# An antibody against a plant U-box domain

The starting design is an antibody Fv whose heavy chain (HC) and light chain (LC) sit across helices and loops of the U-box domain of putative U-box domain-containing protein 46 from Arabidopsis thaliana. Every structure and outcome here is computed, and none is confirmed by experiment.

Target: EVPKEFICTLSNTIMIEPVIIASGQTYEKRYITEWLKHERTCPKTKQVLSHRLWIPNHLISDLITQWCLVNKYD

Starting design: VH: QVQLQQSGAELAKPGASVNLSCKASGYTFTDHSMHWVKQRPGQGLEWIGYIDPEDGYTSYNQQFKDKATLTADKSSSTAYMQLSRLTYEDSSVYYCAREDFDLELFVFYMDVWGTGTTVTVSS VL: DVLMTQIPLSLPVSLGDQASISCRSSQNLLTYGGSSRVEWYLQKPGQSPKLLIYKVSNRFSGVPDRFSGSGSGTDFTLKISRVEAEDLGVYYCFQSFGRRRTFGSGTKLEIK

Here is the predicted structure of the unmutated complex.
């Protein structure tokens, strides 16, 4: 029922702070930042990342917020 | 060794504010979020919130968002909690607790706790 | 709001007994990976809480193997196979599913 795009494959829960990394993949910030302390690869694609920086995914964040309000999900 | 040293007991009047401190040592302060937990006398534990000292991000229990303000000072490796507009219901022991992460299981947990600070609100 | 209800509130035992403490959540805590984020803490008299178990069943470093955790979804159990005097105190379950974090109501393990 929850769209798969809203679920972080590291946390296995709906994302609270979705972020995009160098591979273009989106993860929960708390989890991907812990991963990147120890690894230089994208968890999903396995490719070596050009950098360990991230940026907020405002589109996904907004979509999650709207979905949670409509579905009364917390 | 990892230690969290909490500030001493506070006696305050209703309506006042207090600032509690939690000084971390034995680890890299900015690598771990810090949680705060309330325990009323003879009662159970209530989660208040956490702060990530790296960027200042906070997350609060909704019941405490207008009561508690969490901050962190990287230079002194100290986390702070300010409790505002004190009432008798705020009389409690307050704990800080360090968060750690299990890289294999991909979960967080609170592995090191401070000794607690007693706040007494009395006229 | 996720409520974590513990049963029993008080559990009197004799040393050497097995003890079993239940924790029930008001919401399903099962993640899409098939596990739950539930922890158990022990607060001995006059002390700060200490972590025993995390992610339902994983003992924290230094915790004796007489402690075990189990459960899924809404129902979680902590078992102590042979209670020792050092095990006495109040046990709290804790959940961190999503953004909310909730301690259970507490179970006091005490001598009969």
């Amino acid at each position: 029922e929850v769209p798969k795009e809203f679920i972080c494959t590291l946390s296995n829960t709906i994302m609270i702070e979705p972020v995009i990394i160098a591979s273009g993949q989106t993860y929960e910030k708390r989890y991907i930042t812990e991963w990147l302390k120890h690894e230089r690869t994208c968890p999903k694609t396995k490719q070596v990342l050009s950098h360990r920086l991230w940026i907020p995914n405002h589109l996904i964040s907004d979509l999650i917020t709207q979905w949670c309000l409509v579905n009364k999900y917390d | 060794q990892v230690q969290l040293q909490q500030s001493g007991a506070e006696l305050a009047k209703p309506g006042a504010s207090v600032n509690l401190s939690c000084k971390a040592s034995g680890y890299t302060f900015t690598d771990h979020s810090m949680h705060w937990v309330k325990q009323r006398p003879g009662q159970g534990l209530e989660w208040i919130g956490y702060i990530d000292p790296e960027d200042g991000y906070t997350s609060y229990n909704q019941q405490f968002k207008d009561k508690a303000t969490l901050t962190a000072d990287k230079s002194s490796s100290t986390a702070y909690m300010q409790l505002s507009r004190l009432t008798y219901e705020d009389s409690s022991v307050y704990y800080c607790a360090r968060e750690d992460f299990d890289l294999e299981l991909f979960v967080f947990y609170m592995d090191v706790w401070g000794t607690g600070t007693t706040v007494t609100v009395s006229s | 709001d996720v409520l974590m209800t513990q049963i029993p509130l008080s559990l009197p035992v004799s040393l050497g007994d097995q003890a079993s403490i239940s924790c029930r959540s008001s919401q399903n805590l099962l993640t899409y990976g098939g596990s739950s984020r539930v922890e158990w803490y022990l607060q001995k008299p006059g002390q700060s809480p200490k972590l025993l178990i995390y992610k339902v069943s994983n003992r924290f470093s230094g915790v004796p193997d007489r402690f075990s955790g189990s459960g899924s979804g809404t129902d979680f159990t902590l078992k102590i196979s042979r209670v020792e005097a050092e095990d006495l105190g109040v046990y709290y379950c804790f959940q961190s599913f999503g953004r909310r974090r909730t301690f259970g109501s507490g179970t006091k393990l005490e001598i009969k």

Numbering runs sequentially along each chain, not by an antibody scheme. HC F101, F106 and F108 cover a patch around target Y31, E34 and W35, while HC D55 and E99 pair with target K29 and R30. The LC mostly meets the target's loops. Each round starts from the baseline, the best design so far.

## Target R30 and its surroundings

LC S96 has no lasting contact with the target. Is S to E at position 96 deleterious to binding?

No, it is predicted to be advantageous, and it joins the baseline. The glutamate forms a salt bridge with target R30, and LC R37 settles against target Y31, although LC R100 loses its bridge to target D74. The added negative charge probably helps because target R30 lies near another positive residue, LC R101.

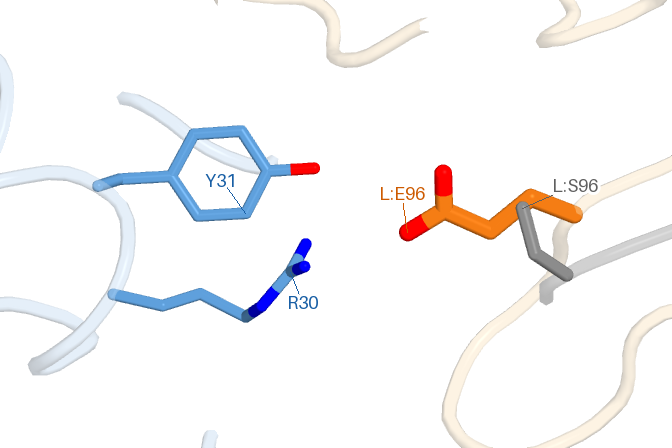
LC S to E at position 96 beside target R30 and Y31, with the old side chain gray, the new one orange and target residues blue. Throughout, dashed lines are the polar contacts of just the one model drawn; a bond that most other predictions lack is treated as absent in the text.

LC Y32 rests on target V2, I7 and N12, with a backbone hydrogen bond to the last. In what direction, if any, would Y to S at position 32 move binding?

Predicted binding stays about level, and the baseline stands. Serine loses target V2 but keeps the other contacts and adds a hydrogen bond to target N12's backbone. The ring appears dispensable.

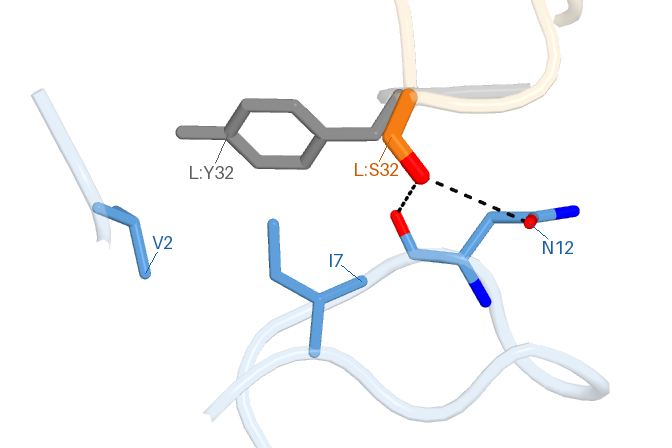
LC Y to S at position 32, with target V2, I7 and N12.

HC E99 pairs with target R30, and HC F106 covers target L10, Y31 and W35. LC Y32 meets target V2, I7 and N12, the last also grazed by LC G33. Which direction does binding move with HC E to A at position 99, HC F to W at 106, LC Y to Q at 32 and LC G to F at 33?

Sharply downward in the prediction, so none is kept. Alanine loses the salt bridge, and glutamine trades the backbone bond with target N12 for a bond to target V2. Tryptophan adds a hydrogen bond to target L10's backbone, and phenylalanine meets target I7, N12 and T13. Lost bonds or added bulk could be responsible, but no change is isolated.

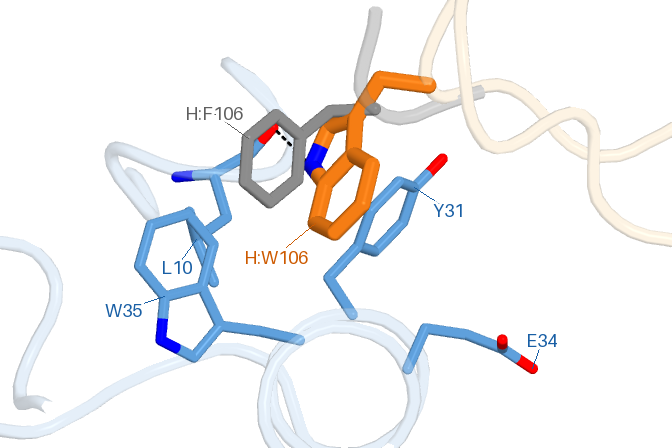
HC F to W at position 106, with target L10, Y31, E34 and W35.

HC F101 lies against target Y31 and E34. Is F to I at position 101 deleterious?

Yes, modelled binding weakens, and phenylalanine stays. Isoleucine keeps target E34 but loses target Y31, while HC D52 comes near both target K37, which attracts it, and target E34, which repels it. A branched side chain probably fits this surface less well than the flat phenyl ring.

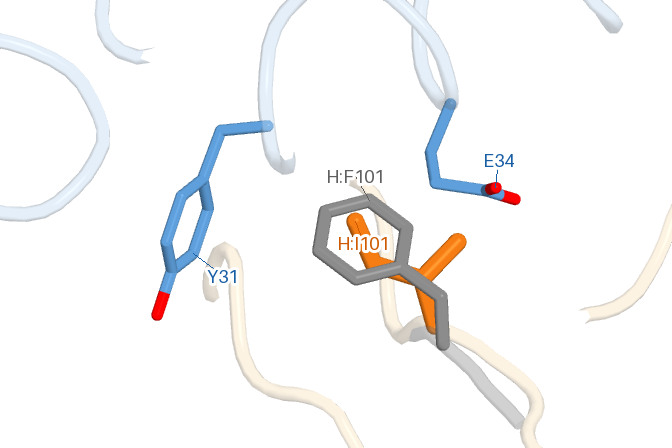
HC F to I at position 101, with target Y31 and E34.

HC E99 forms a salt bridge with target R30. In what direction, if any, would E to I at position 99 move binding?

Computed binding stays put, as does the baseline. Isoleucine only grazes target R30, so the bridge seems expendable, perhaps because LC E96 also supplies a countercharge.

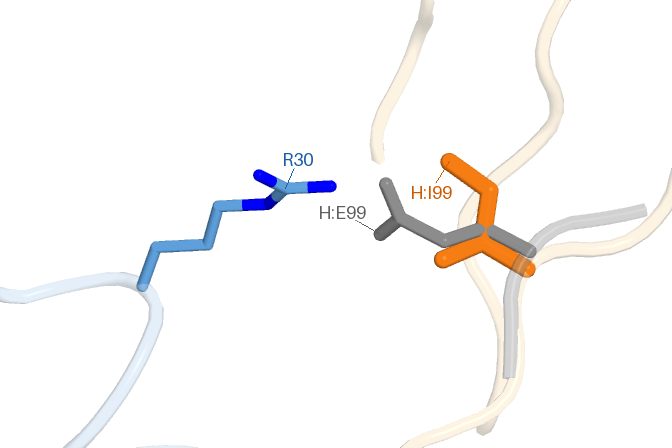
HC E to I at position 99, with target R30.

## The light-chain loops

LC R99 leans on target I16. Which direction does binding move with R to W at position 99?

Downward, by prediction, and the change is dropped. Tryptophan spreads over target I14, I16, Y73 and D74, and LC R100 regains its salt bridge, but LC R37 no longer nestles against target Y31. The bulky ring may shift the LC unfavorably despite touching more of the target.

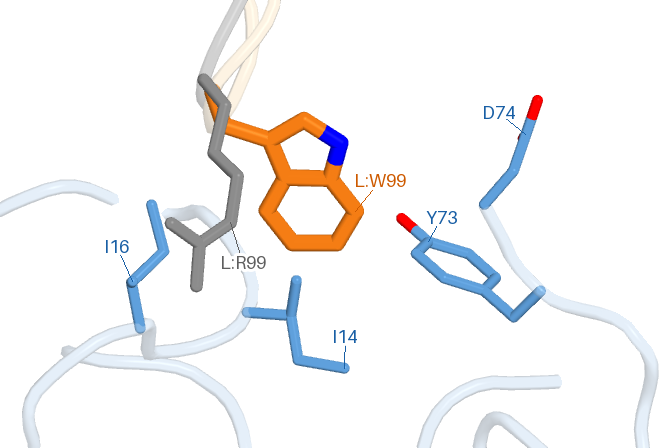
LC R to W at position 99, with target I14, I16, Y73 and D74.

LC Y32 contacts target V2, I7 and N12. Is Y to R at position 32 deleterious?

No, it is predicted to be neutral, and the baseline holds. Arginine loses target V2 but keeps target I7 and N12, while LC R100 pairs with target D74. As with serine, the backbone bond to target N12 survives, and it may matter more than the side chain.

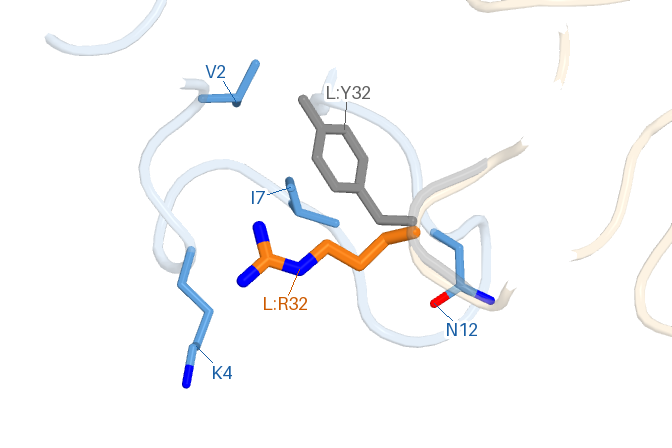
LC Y to R at position 32, with target V2, K4, I7 and N12.

## Around target Y31

HC F108 sits against target R30, Y31 and E34. In what direction, if any, would F to W at position 108 move binding?

Modelled binding moves downward, so phenylalanine remains. Tryptophan touches the same residues, but LC R37 loses its hold on target Y31, hydrogen bond included. The larger ring probably crowds a spot that both chains share.

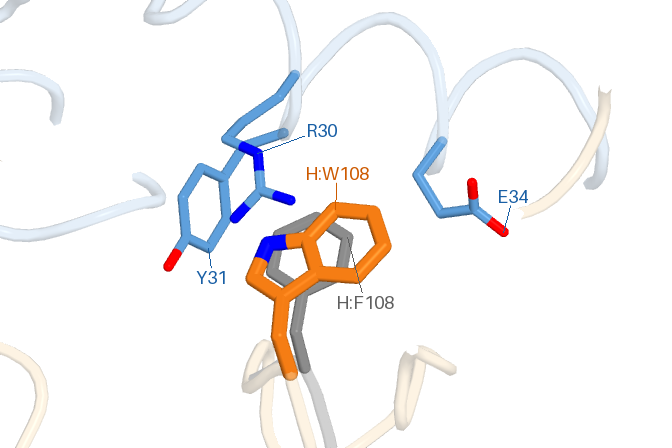
HC F to W at position 108, with target R30, Y31 and E34.

LC R37 hydrogen-bonds to target Y31 and the backbone of target S11, and LC R101 lies near target R30. HC V107 and LC V56 make no lasting contact. Which direction does binding move with HC V to T at position 107, LC R to F at 37, LC V to A at 56 and LC R to Q at 101?

Far downward in the prediction, and the set is discarded. Phenylalanine still touches target Y31 but makes neither hydrogen bond. Glutamine just brushes target R30, and the other two stay out of contact. The lost bonds are a plausible cause, though the changes cannot be separated.

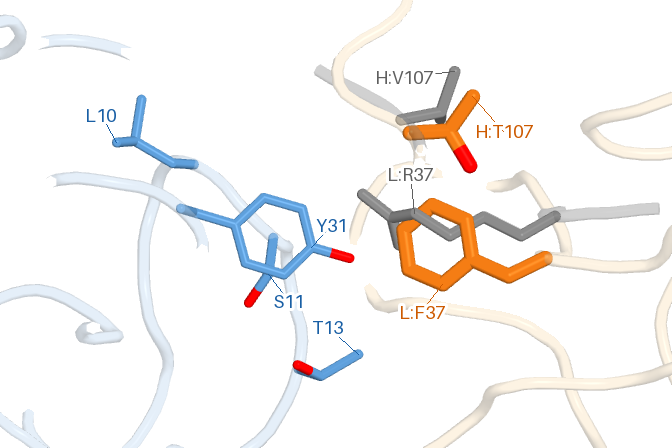
LC R to F at position 37 and HC V to T at 107, with target L10, S11, T13 and Y31.

The ring of HC F108 spans target R30, Y31 and E34. Is F to E at position 108 deleterious?

Yes, severely so in the computed result, and it is rejected. Glutamate gains a salt bridge with target R30 and a hydrogen bond to target Y31 but leaves target E34, while LC T31 and Y32 loosen around target N12. The polar bonds probably cannot repay losing the ring and shielding a charge from water.

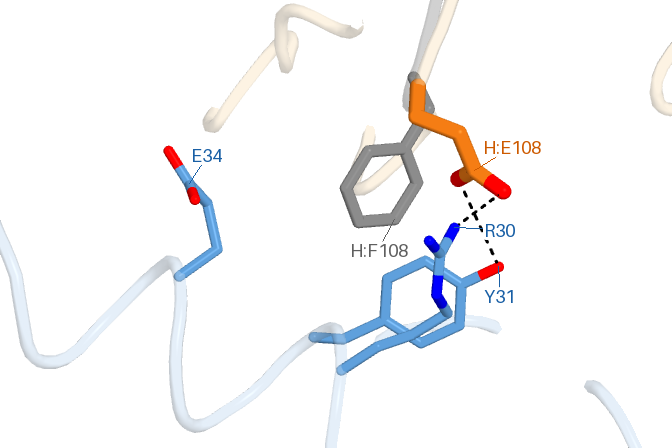
HC F to E at position 108, with target R30, Y31 and E34.

HC F106 covers target L10, Y31 and W35. In what direction, if any, would F to L at position 106 move binding?

Predicted binding moves upward, and leucine enters the baseline. Of those partners it keeps only target L10, while LC R100 regains its bridge to target D74. A smaller nonpolar side chain may let the interface settle better, though the contacts alone do not explain the gain.

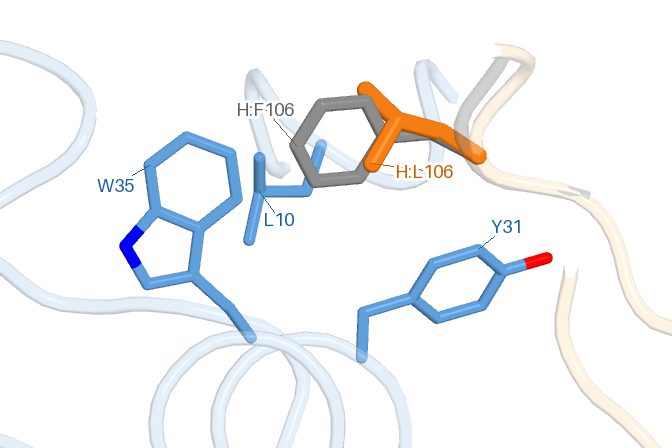
HC F to L at position 106, with target L10, Y31 and W35.

## The target loop from S11 to E17

HC Y57 rests on target E17, and LC R37 bonds to target S11 and Y31. HC E104 and LC V56 have no regular target partner. Which direction does binding move with HC Y to E at position 57, HC E to K at 104, LC R to K at 37 and LC V to A at 56?

Upward, as modelled, and all four are carried forward. HC E57 forms a salt bridge with target K29, despite lying near the like charge of target E17. LC K37 keeps both hydrogen bonds, and the other two remain out of contact. The new bridge may help, but no single change can take the credit.

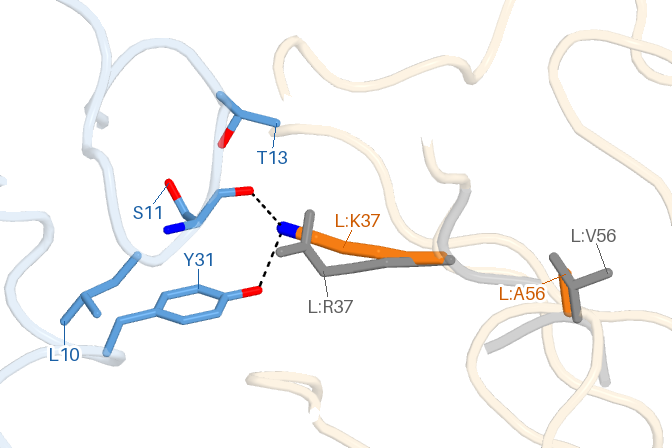
LC R to K at position 37 and LC V to A at 56, with target L10, S11, T13 and Y31.

LC R99 still leans on target I16. Is R to G at position 99 deleterious?

No, the predicted effect is neutral, and arginine is retained. Glycine hardly reaches target I16, which suggests that this contact contributes little.

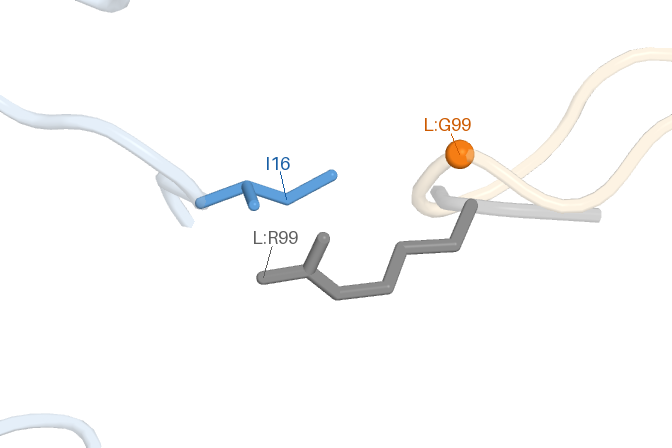
LC R to G at position 99, with target I16.

## The target's helical face

HC D31 makes a backbone hydrogen bond with target K37, and HC F108 covers target R30, Y31 and E34. LC F97 and R99 touch target T13 and I16, respectively. In what direction, if any, would binding move with HC D to I at position 31, HC F to R at 108, LC F to L at 97 and LC R to F at 99?

Steeply downward by prediction, leaving the baseline unchanged. HC R108 puts a positive charge beside target R30, HC I31 loses the hydrogen bond, and LC L97 scarcely meets target T13. LC F99 keeps target I16, while HC T30 and D52 pick up target K37. Repulsion may contribute, but the effects are entangled.

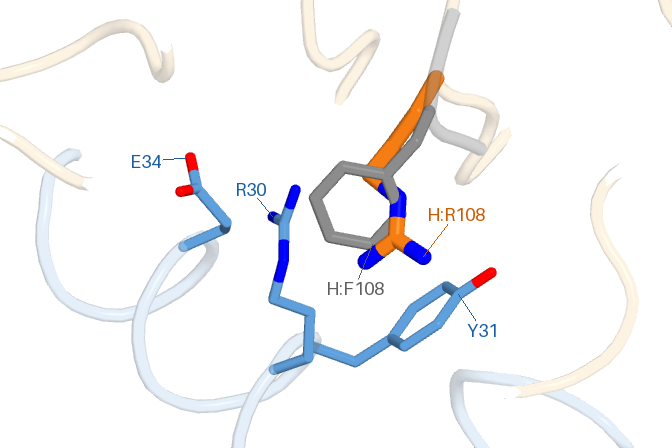
HC F to R at position 108, with target R30, Y31 and E34.

HC F101 rests on target Y31 and E34. Which direction does binding move with F to Y at position 101?

Computed binding moves far downward, and the change is dropped. Tyrosine touches the same residues, so the contacts offer no explanation. Its hydroxyl may lack room or a bonding partner.

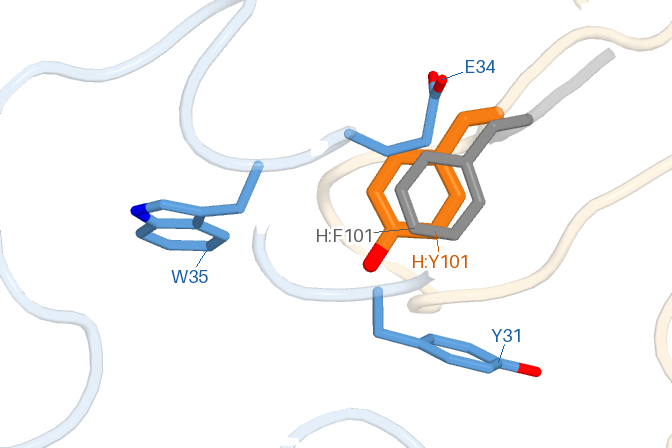
HC F to Y at position 101, with target Y31, E34 and W35.

HC D55 pairs with target K29, HC L103 meets target W35 and H38, HC F108 covers target R30, Y31 and E34, and LC F97 touches target T13. Is it deleterious to combine HC D to E at position 55, HC L to M at 103, HC F to S at 108 and LC F to S at 97?

Yes, predicted binding falls greatly, and none is kept. Methionine preserves its contacts, but the salt bridge at HC 55 disappears, HC S108 loses the target, and LC S97 nearly does. LC contacts also shift from target N12 and T13 toward target V2, Y73 and D74. Removing two rings probably leaves gaps, though neither loss is isolated.

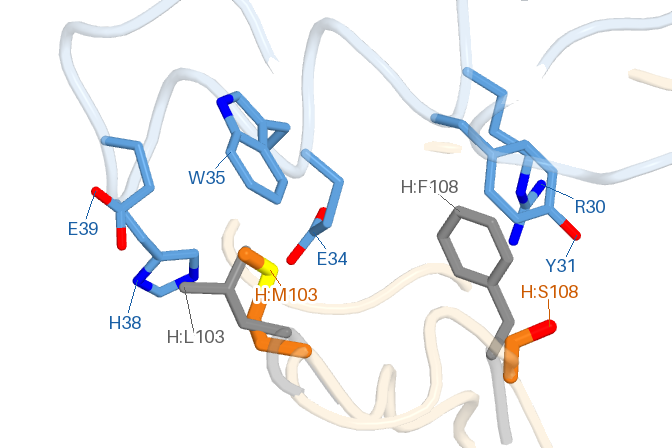
HC L to M at position 103 and HC F to S at 108, with target R30, Y31, E34, W35, H38 and E39.

## The whole interface

The best design carries HC E57, K104 and L106 with LC K37, A56 and E96. It is predicted to bind far better than the start, with a confidently modelled interface.

Best design: VH: QVQLQQSGAELAKPGASVNLSCKASGYTFTDHSMHWVKQRPGQGLEWIGYIDPEDGETSYNQQFKDKATLTADKSSSTAYMQLSRLTYEDSSVYYCAREDFDLKLLVFYMDVWGTGTTVTVSS VL: DVLMTQIPLSLPVSLGDQASISCRSSQNLLTYGGSSKVEWYLQKPGQSPKLLIYKASNRFSGVPDRFSGSGSGTDFTLKISRVEAEDLGVYYCFQEFGRRRTFGSGTKLEIK

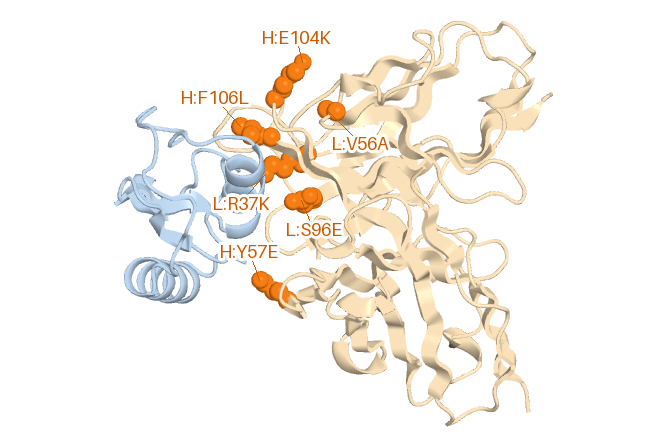
The final complex, with the target pale blue, the binder pale orange and side chains that differ from the start as orange spheres.

What does this target want from a binder?

The predictions favor phenylalanine at HC 101 and 108, against target Y31 and E34, since every replacement tried there fares worse. They prefer the smaller leucine at HC 106 and a glutamate at LC 96, facing target R30. Evidence from grouped changes, which is less certain, supports acidic residues near target K29 and a long hydrogen-bond donor, lysine or arginine, at LC 37.

LC 32 tolerates serine or arginine with its backbone bond intact, HC 99 tolerates isoleucine, and LC 99 tolerates glycine. The predictions argue against tryptophan at LC 99, extra bulk or charge at HC 108, and even an added hydroxyl at HC 101.